# Mutating a minibinder against dTDP-4-keto-6-deoxy-D-glucose epimerase

The surface covered by the binder consisted of an exposed β-strand and its neighbouring loops on dTDP-4-keto-6-deoxy-D-glucose epimerase from Actinomycetota. It mixed hydrophobic side chains and accessible backbone with several charged groups. The binder was a small protein of 64 residues.

Target sequence: MAELRSIGIDGAWIYQAQVHRDPRGHFVEWFKQDLIRRELGREFPIIQANISDSKRGVVRGIHFSISKEGQAKWITCASGSLYDVVIDLRPNSKTFKKWVGVEISAGSGTSILISEGLGHAFLSLEDDTTISYLLTSPYSPSEELAINPQDPEIGIIWPLDSLQFSKKDQEAPFLKDLIETLKKSPHSGLN

Starting binder sequence: MPQKLVKIEVVKTEDGKVVDKFKVFISDYEKDKELIESILEKAREKGYNKATIYDEDGNVLERR

Modelled complex:
Amino acid sequence: MAELRSIGIDGAWIYQAQVHRDPRGHFVEWFKQDLIRRELGREFPIIQANISDSKRGVVRGIHFSISKEGQAKWITCASGSLYDVVIDLRPNSKTFKKWVGVEISAGSGTSILISEGLGHAFLSLEDDTTISYLLTSPYSPSEELAINPQDPEIGIIWPLDSLQFSKKDQEAPFLKDLIETLKKSPHSGLN
Amino acid sequence: MPQKLVKIEVVKTEDGKVVDKFKVFISDYEKDKELIESILEKAREKGYNKATIYDEDGNVLERR
Repeated sequence: MAELRSIGIDGAWIYQAQVHRDPRGHFVEWFKQDLIRRELGREFPIIQANISDSKRGVVRGIHFSISKEGQAKWITCASGSLYDVVIDLRPNSKTFKKWVGVEISAGSGTSILISEGLGHAFLSLEDDTTISYLLTSPYSPSEELAINPQDPEIGIIWPLDSLQFSKKDQEAPFLKDLIETLKKSPHSGLN
Repeated sequence: MPQKLVKIEVVKTEDGKVVDKFKVFISDYEKDKELIESILEKAREKGYNKATIYDEDGNVLERR
């Protein structure tokens, strides 16, 4: 029953796990390495795992890595609900600058896999929303960059009116100022 | 400038019964035709053989 679903940007998938429910609650195997190997022919080497809690209306991102190895993310919602956004930041991709949004609620069994070279952002849809995610590389400040979540060229539509950003994300450069950085990245989408 | 949220819902059927569905959100229906086709083509490869595209207000823009 667990399945990876392509979402139109190469390297991004929805993972839908089976949810097992009974009167005590529910159980989900929300990450399975064997499925990734079988379906994608790759490993997802878990190096770091993060959680954060956010109030309704909080936006985090757009974040991406320019490290040589890149950073893949496996993301789910442990409490509340979130609107997760994948952005294609590979200049040579046919979907460069495009984004796709996915709603993830706690208990749904839904996760998102975001491969190297892609950007990530999310919006918390309710108070006490907890995002949980696995990373294939540790945090590296000089290689972890941000694009303004309100960048007009990417044009993400946030489905709430009252948004809150960190100062760092709110002051992040626009895509136009990062084009040369993205072209020099090992994840530019060249074959 | 007045871009609006678009929802794409795709459905997987087996023997005429809905066995799974999921939804994704994009912006600009008119400008994003290639992205829409990519989403639908990849979903179809996994057996999601029906789709409905909705505007922000829930009106149907297209069925496939």

In the starting model, the binder's second strand lay against the target, with binder F25 forming a backbone hydrogen bond to target G101. The binder's first helix covered the target loop around G8. Each variant below carried one mutation and was compared with the baseline, the best design up to that point. The structures and effects were all computed rather than measured, with each effect judged from the predicted interface.

## F22->Y

Binder F22, on the second strand, packed against target R5 and I14. The predicted effect of F22->Y was stronger binding, and the variant became the baseline.

Tyrosine kept both contacts, added packing against target S6 and formed a hydrogen bond to the S6 backbone, although binder Y48 lost its hydrogen bond to target R5. Tyrosine is phenylalanine with a hydroxyl group, so the gain plausibly came from adding a polar anchor while preserving the ring's fit.

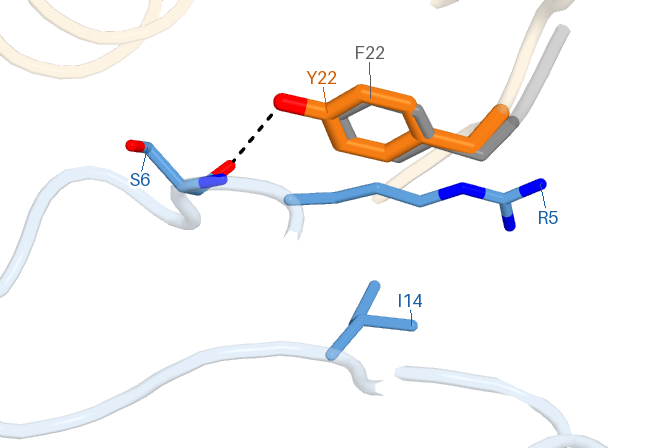
F22->Y is shown with target R5, S6 and I14, with the old side chain in gray, the new one in orange and target residues in blue. These views use one predicted model apiece and draw its polar contacts as dashes; the text goes by what most predictions agree on, which may be fewer bonds.

## Q3->R

Binder Q3, in the loop near the N-terminus, rested against target I157. With Q3->R, interaction with the target was predicted to be essentially unaffected, and glutamine was retained.

Arginine still touched I157, and it also reached target G155 and hydrogen-bonded to the backbone of target I154. These additions may have been worth little because a long, flexible side chain gives up freedom of movement when it is held in place.

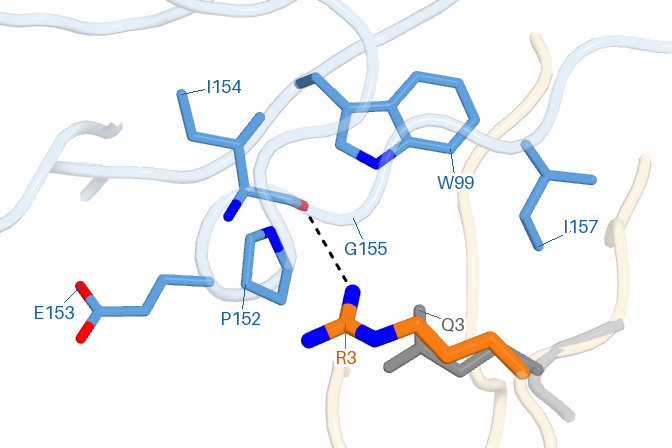
Q3->R is shown near target I154, G155 and I157.

## L5->I

Binder L5, in the same loop, also packed against target I157. In the L5->I variant, the modelled association was about as strong as in the baseline, so leucine stayed.

Isoleucine contacted both I157 and target P159. The two isomers offer similar amounts of nonpolar surface, and this patch apparently accepted either branching pattern.

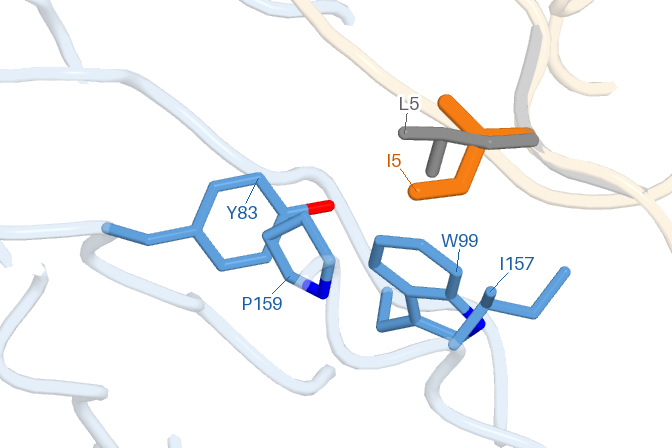
L5->I is shown beside target Y83, W99, I157 and P159.

## Y22->M

Binder Y22 lay against target R5, S6 and I14 and hydrogen-bonded to the S6 backbone. Y22->M was a predicted regression from the baseline and was discarded.

Methionine kept the packing on R5 and I14 but lost both interactions with S6. Elsewhere, binder Y48 gained packing and a hydrogen bond with R5, while binder K23 lost its salt bridge to target E103. A flexible thioether probably made a poor substitute for a rigid ring tipped with a hydrogen-bond donor.

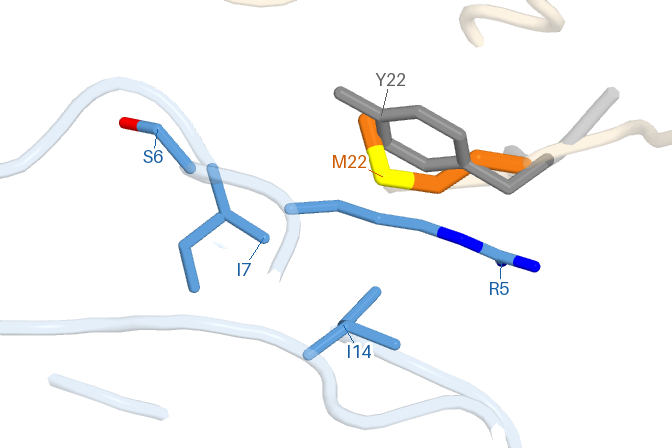
Y22->M is shown with target R5, S6, I7 and I14.

## V24->D

Binder V24, also on the second strand, packed against target I7 and V100. The predicted effect of V24->D was weaker binding, and valine was kept.

The binder adopted a different pose, in which aspartate touched and hydrogen-bonded to target Y83 instead. Placing a carboxylate between hydrophobic side chains costs it favourable contact with water, which may explain why the original arrangement was abandoned. The new hydrogen bond belonged to that altered pose and could not be read as an addition to the old interface.

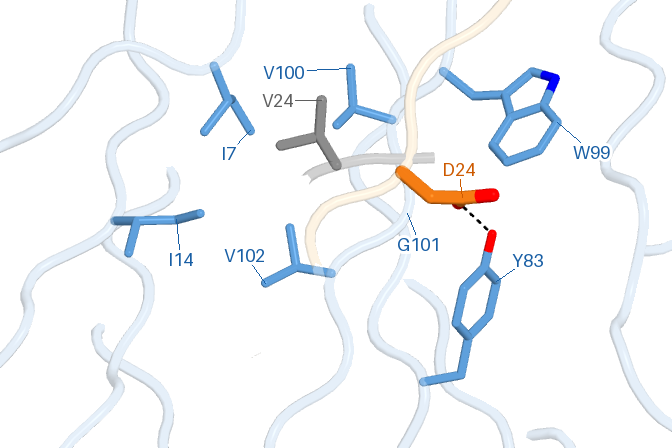
V24->D is shown among target I7, Y83, V100 and neighbouring residues.

## L35->E

Binder L35, on the first helix, packed against target V100. Under L35->E, interaction with the target was predicted to be strongly disfavoured, and the mutation was dropped.

Glutamate lay against target K98 without forming a salt bridge, and the V100 contact disappeared. Binder S38 also lost its hydrogen bond to the backbone of target G8. Leucine had probably helped to seat the helix on a nonpolar surface, a role that a charged side chain could not fill even with a lysine nearby.

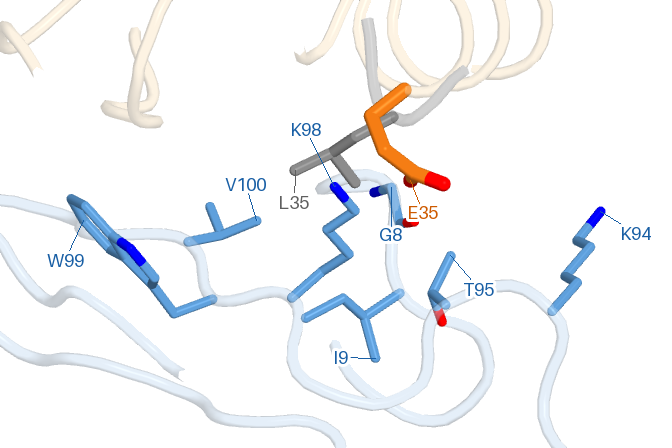
L35->E is shown near target G8, K98 and V100.

## K12->R

Binder K12, on the first strand, formed a salt bridge with target E3. In the K12->R variant, computed binding was about as strong as in the baseline, which remained in place.

Arginine made the same salt bridge, and binder Y48 regained a hydrogen bond to target R5. Either positive side chain appeared to be an adequate partner for the glutamate.

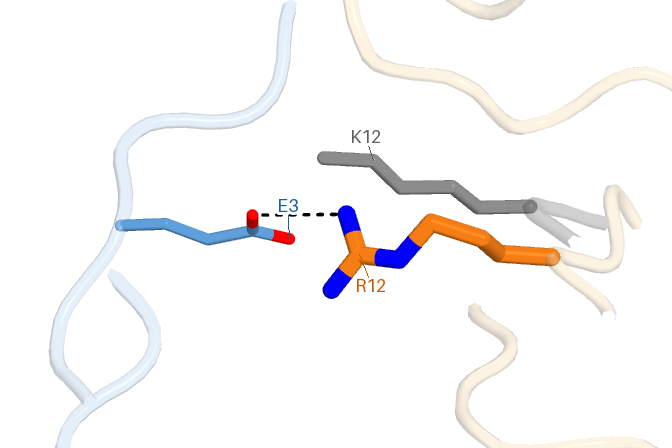
K12->R is shown with target E3.

## K42->Y

Binder K42, on the first helix, packed against target S6 and G8 and formed a salt bridge with target D10. K42->Y marked a predicted step back from the baseline and was not carried forward.

Tyrosine touched only S6. The missing salt bridge was one possible cause, but a bulky ring might also have fitted poorly where the helix met the target loop. This variant changed charge and shape together, so it could not separate the two.

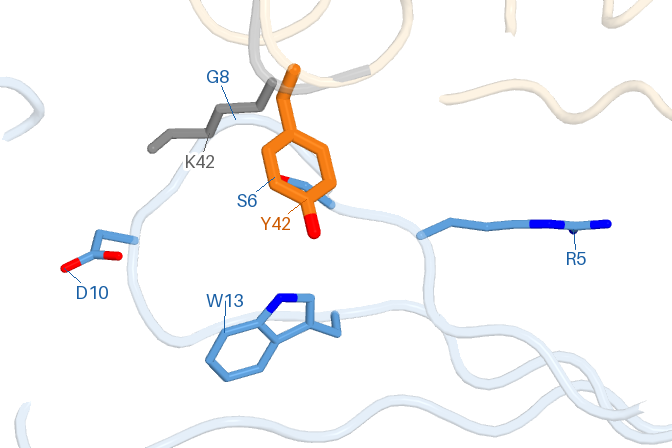
K42->Y is shown beside target S6, G8 and D10.

## K31->R

Binder K31, in the loop before the first helix, only grazed target K98. K31->R was expected to make binding neither stronger nor weaker, and lysine was retained.

Arginine hydrogen-bonded to the backbone of target E153 and I154, but it also brought its positive charge close to K98. Repulsion between the like charges may have offset the new bonds.

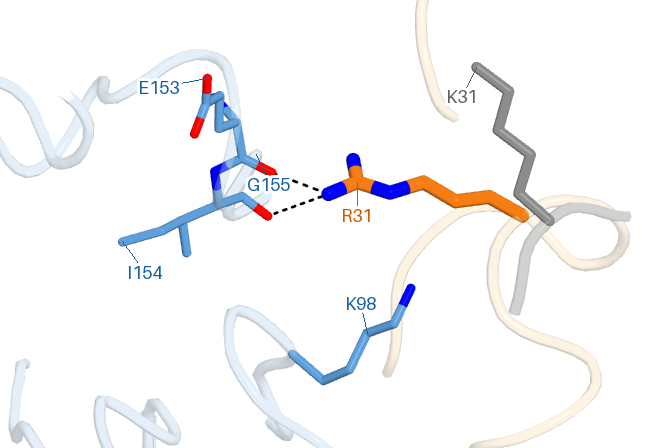
K31->R is shown with target K98, E153, I154 and G155.

## Q3->K

Binder Q3, which packed against target I157, was next replaced by lysine. Predicted interaction with the target was largely unaffected by Q3->K, and the baseline stood.

Lysine preserved the I157 contact. Glutamine, arginine and lysine all have methylene groups that can rest on an isoleucine, and their similar results suggested that the group at the tip mattered little.

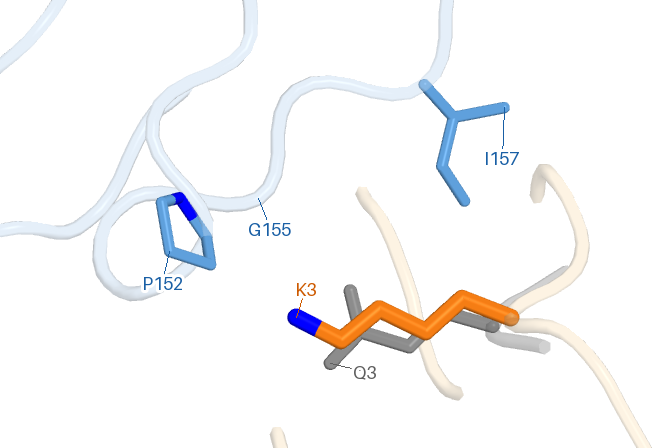
Q3->K is shown near target P152, G155 and I157.

## K42->N

Binder K42, with its packing on target S6 and G8 and its salt bridge to target D10, was this time changed to asparagine. In the K42->N variant, modelled binding was roughly as strong as in the baseline, so lysine stayed.

Asparagine touched only S6. Binder Y22 and S38 lost their hydrogen bonds to the target backbone at S6 and G8, while binder Y48 gained packing on target E3 and a hydrogen bond to target R5.

Both replacements at position 42 had removed the salt bridge, yet only tyrosine was penalised. Bulk was therefore the likelier problem with the ring, although the Y48 contacts may have compensated here. The result also cautioned against crediting the advantage of Y22 entirely to its hydrogen bond.

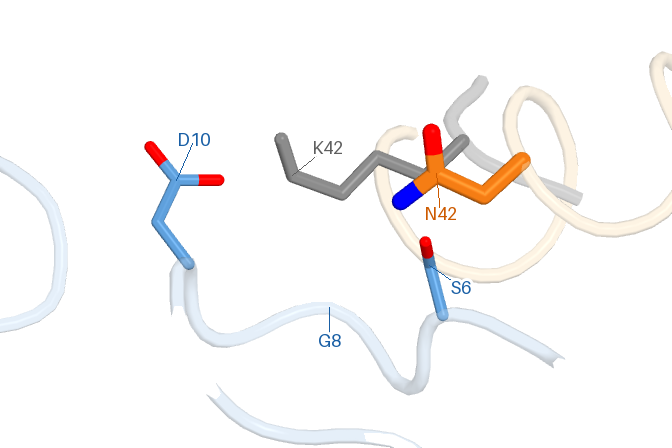
K42->N is shown with target S6, G8 and D10.

## S27->G

Binder S27, in the loop after the second strand, hydrogen-bonded to target W99 and packed against W99 and target I157. S27->G was a predicted improvement on the baseline, and this variant became the new baseline, with Y22 retained.

Glycine made only glancing contact with W99 and I157, and binder F25 lost its packing on target E103. The contacts did not explain the gain. Glycine may have relieved crowding or allowed a more comfortable backbone turn, but neither possibility was established.

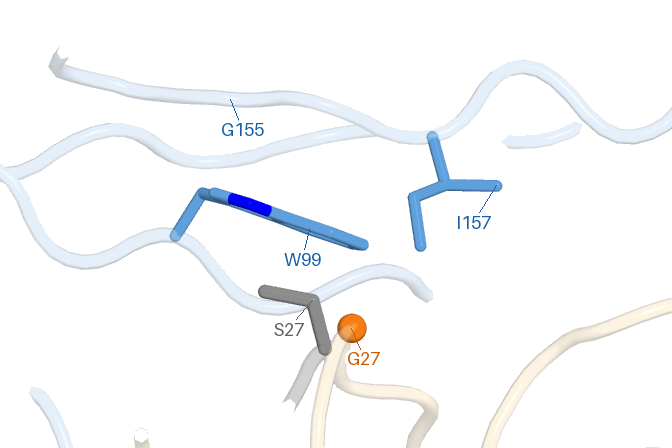
S27->G is shown beside target W99, G155 and I157.

## Y22->L

In the new baseline, binder Y22 still packed against target R5, S6 and I14 and bonded to the S6 backbone. The computed effect of Y22->L was weaker binding, and tyrosine was kept.

Leucine touched only I14. It suited that hydrophobic neighbour but seemed too short to span the site, and its side chain could not form a hydrogen bond.

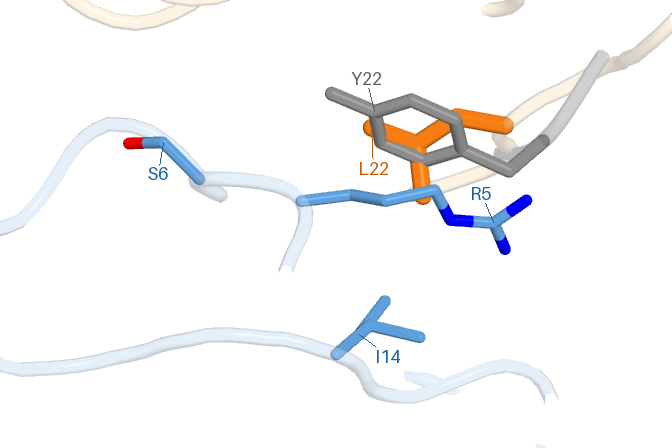
Y22->L is shown with target R5, S6 and I14.

## Y22->Q

Binder Y22, spanning target R5, S6 and I14, was then replaced by glutamine. Under Y22->Q, interaction with the target was computed to be disfavoured, and the mutation was set aside.

Glutamine packed against R5 and hydrogen-bonded to it but lost S6 and I14. Among other rearrangements, binder D20 lost its salt bridge to R5, and binder K31 gained a backbone hydrogen bond to target K98. Leucine had served the nonpolar side of this site and glutamine the polar side, whereas tyrosine apparently served both.

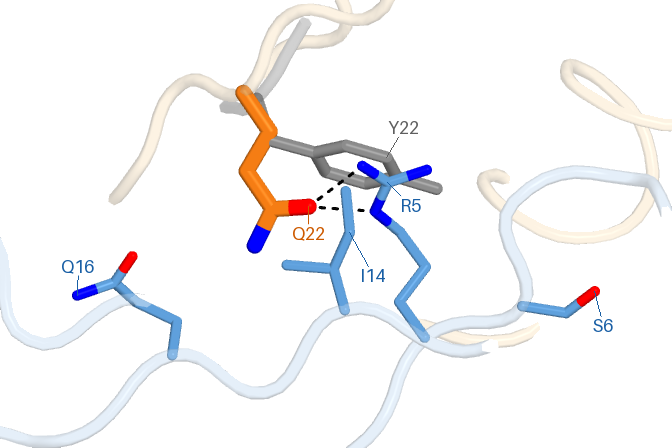
Y22->Q is shown with target R5, S6, I14 and Q16.

## V24->N

Binder V24, packed against target I7 and V100, was changed to asparagine. In the V24->N variant, predicted binding was weaker than in the baseline, so valine remained.

As with aspartate, the pose changed, and the new side chain touched and hydrogen-bonded to target Y83. Because asparagine is neutral, negative charge alone could not account for both results. The shared loss of valine's hydrophobic, β-branched shape, which also suits a strand, was the more consistent explanation.

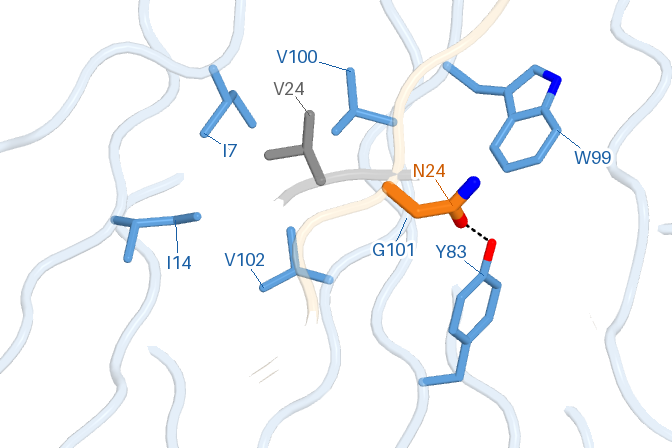
V24->N is shown among target I7, Y83, V100 and neighbouring residues.

## D32->E

Binder D32, in the loop before the first helix, formed a salt bridge with target K98. D32->E brought no appreciable predicted change from the baseline and was not adopted.

Glutamate maintained the salt bridge. Binder L5 and F25 gained packing on target W99 and E103, respectively, while binder S38 lost its packing on target G8. The flexible lysine could presumably meet a carboxylate at either length.

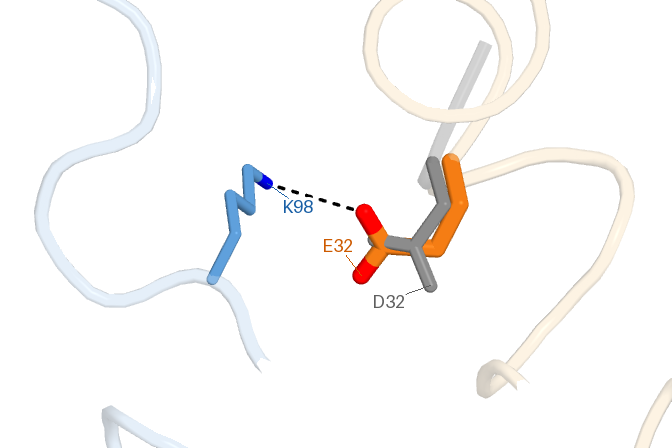
D32->E is shown with target K98.

## The final design

The best design overall was F22->Y + S27->G. It was predicted to bind far better than the starting design, and its interface was modelled with confidence.

Final binder sequence: MPQKLVKIEVVKTEDGKVVDKYKVFIGDYEKDKELIESILEKAREKGYNKATIYDEDGNVLERR

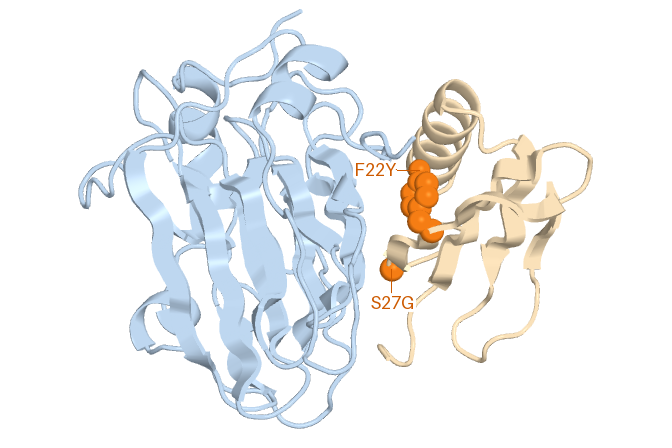
The whole final complex is shown with the target in pale blue, the binder in pale orange and the mutated positions as orange spheres.

## What this target wanted from a binder

The predictions favoured hydrophobic side chains at binder V24 and L35, which together covered target I7 and V100. At binder position 22 they favoured tyrosine, whose ring spanned target R5 and I14 and which also bonded to the S6 backbone. Glycine was preferred to serine at binder position 27, beside target W99. Binder F25 paired with the backbone of target G101 and packed on target Y83, although it was never mutated.

The surrounding positions were more permissive. Conservative exchanges at binder positions 5, 12, 31 and 32, and long polar side chains at position 3, made little predicted difference even when they added contacts. Binder position 42 accepted lysine or asparagine.

The substitutions to avoid, according to the predictions, were polar or acidic residues at binder position 24, non-aromatic replacements at 22, a bulky ring at 42 and, above all, glutamate in place of the leucine at 35.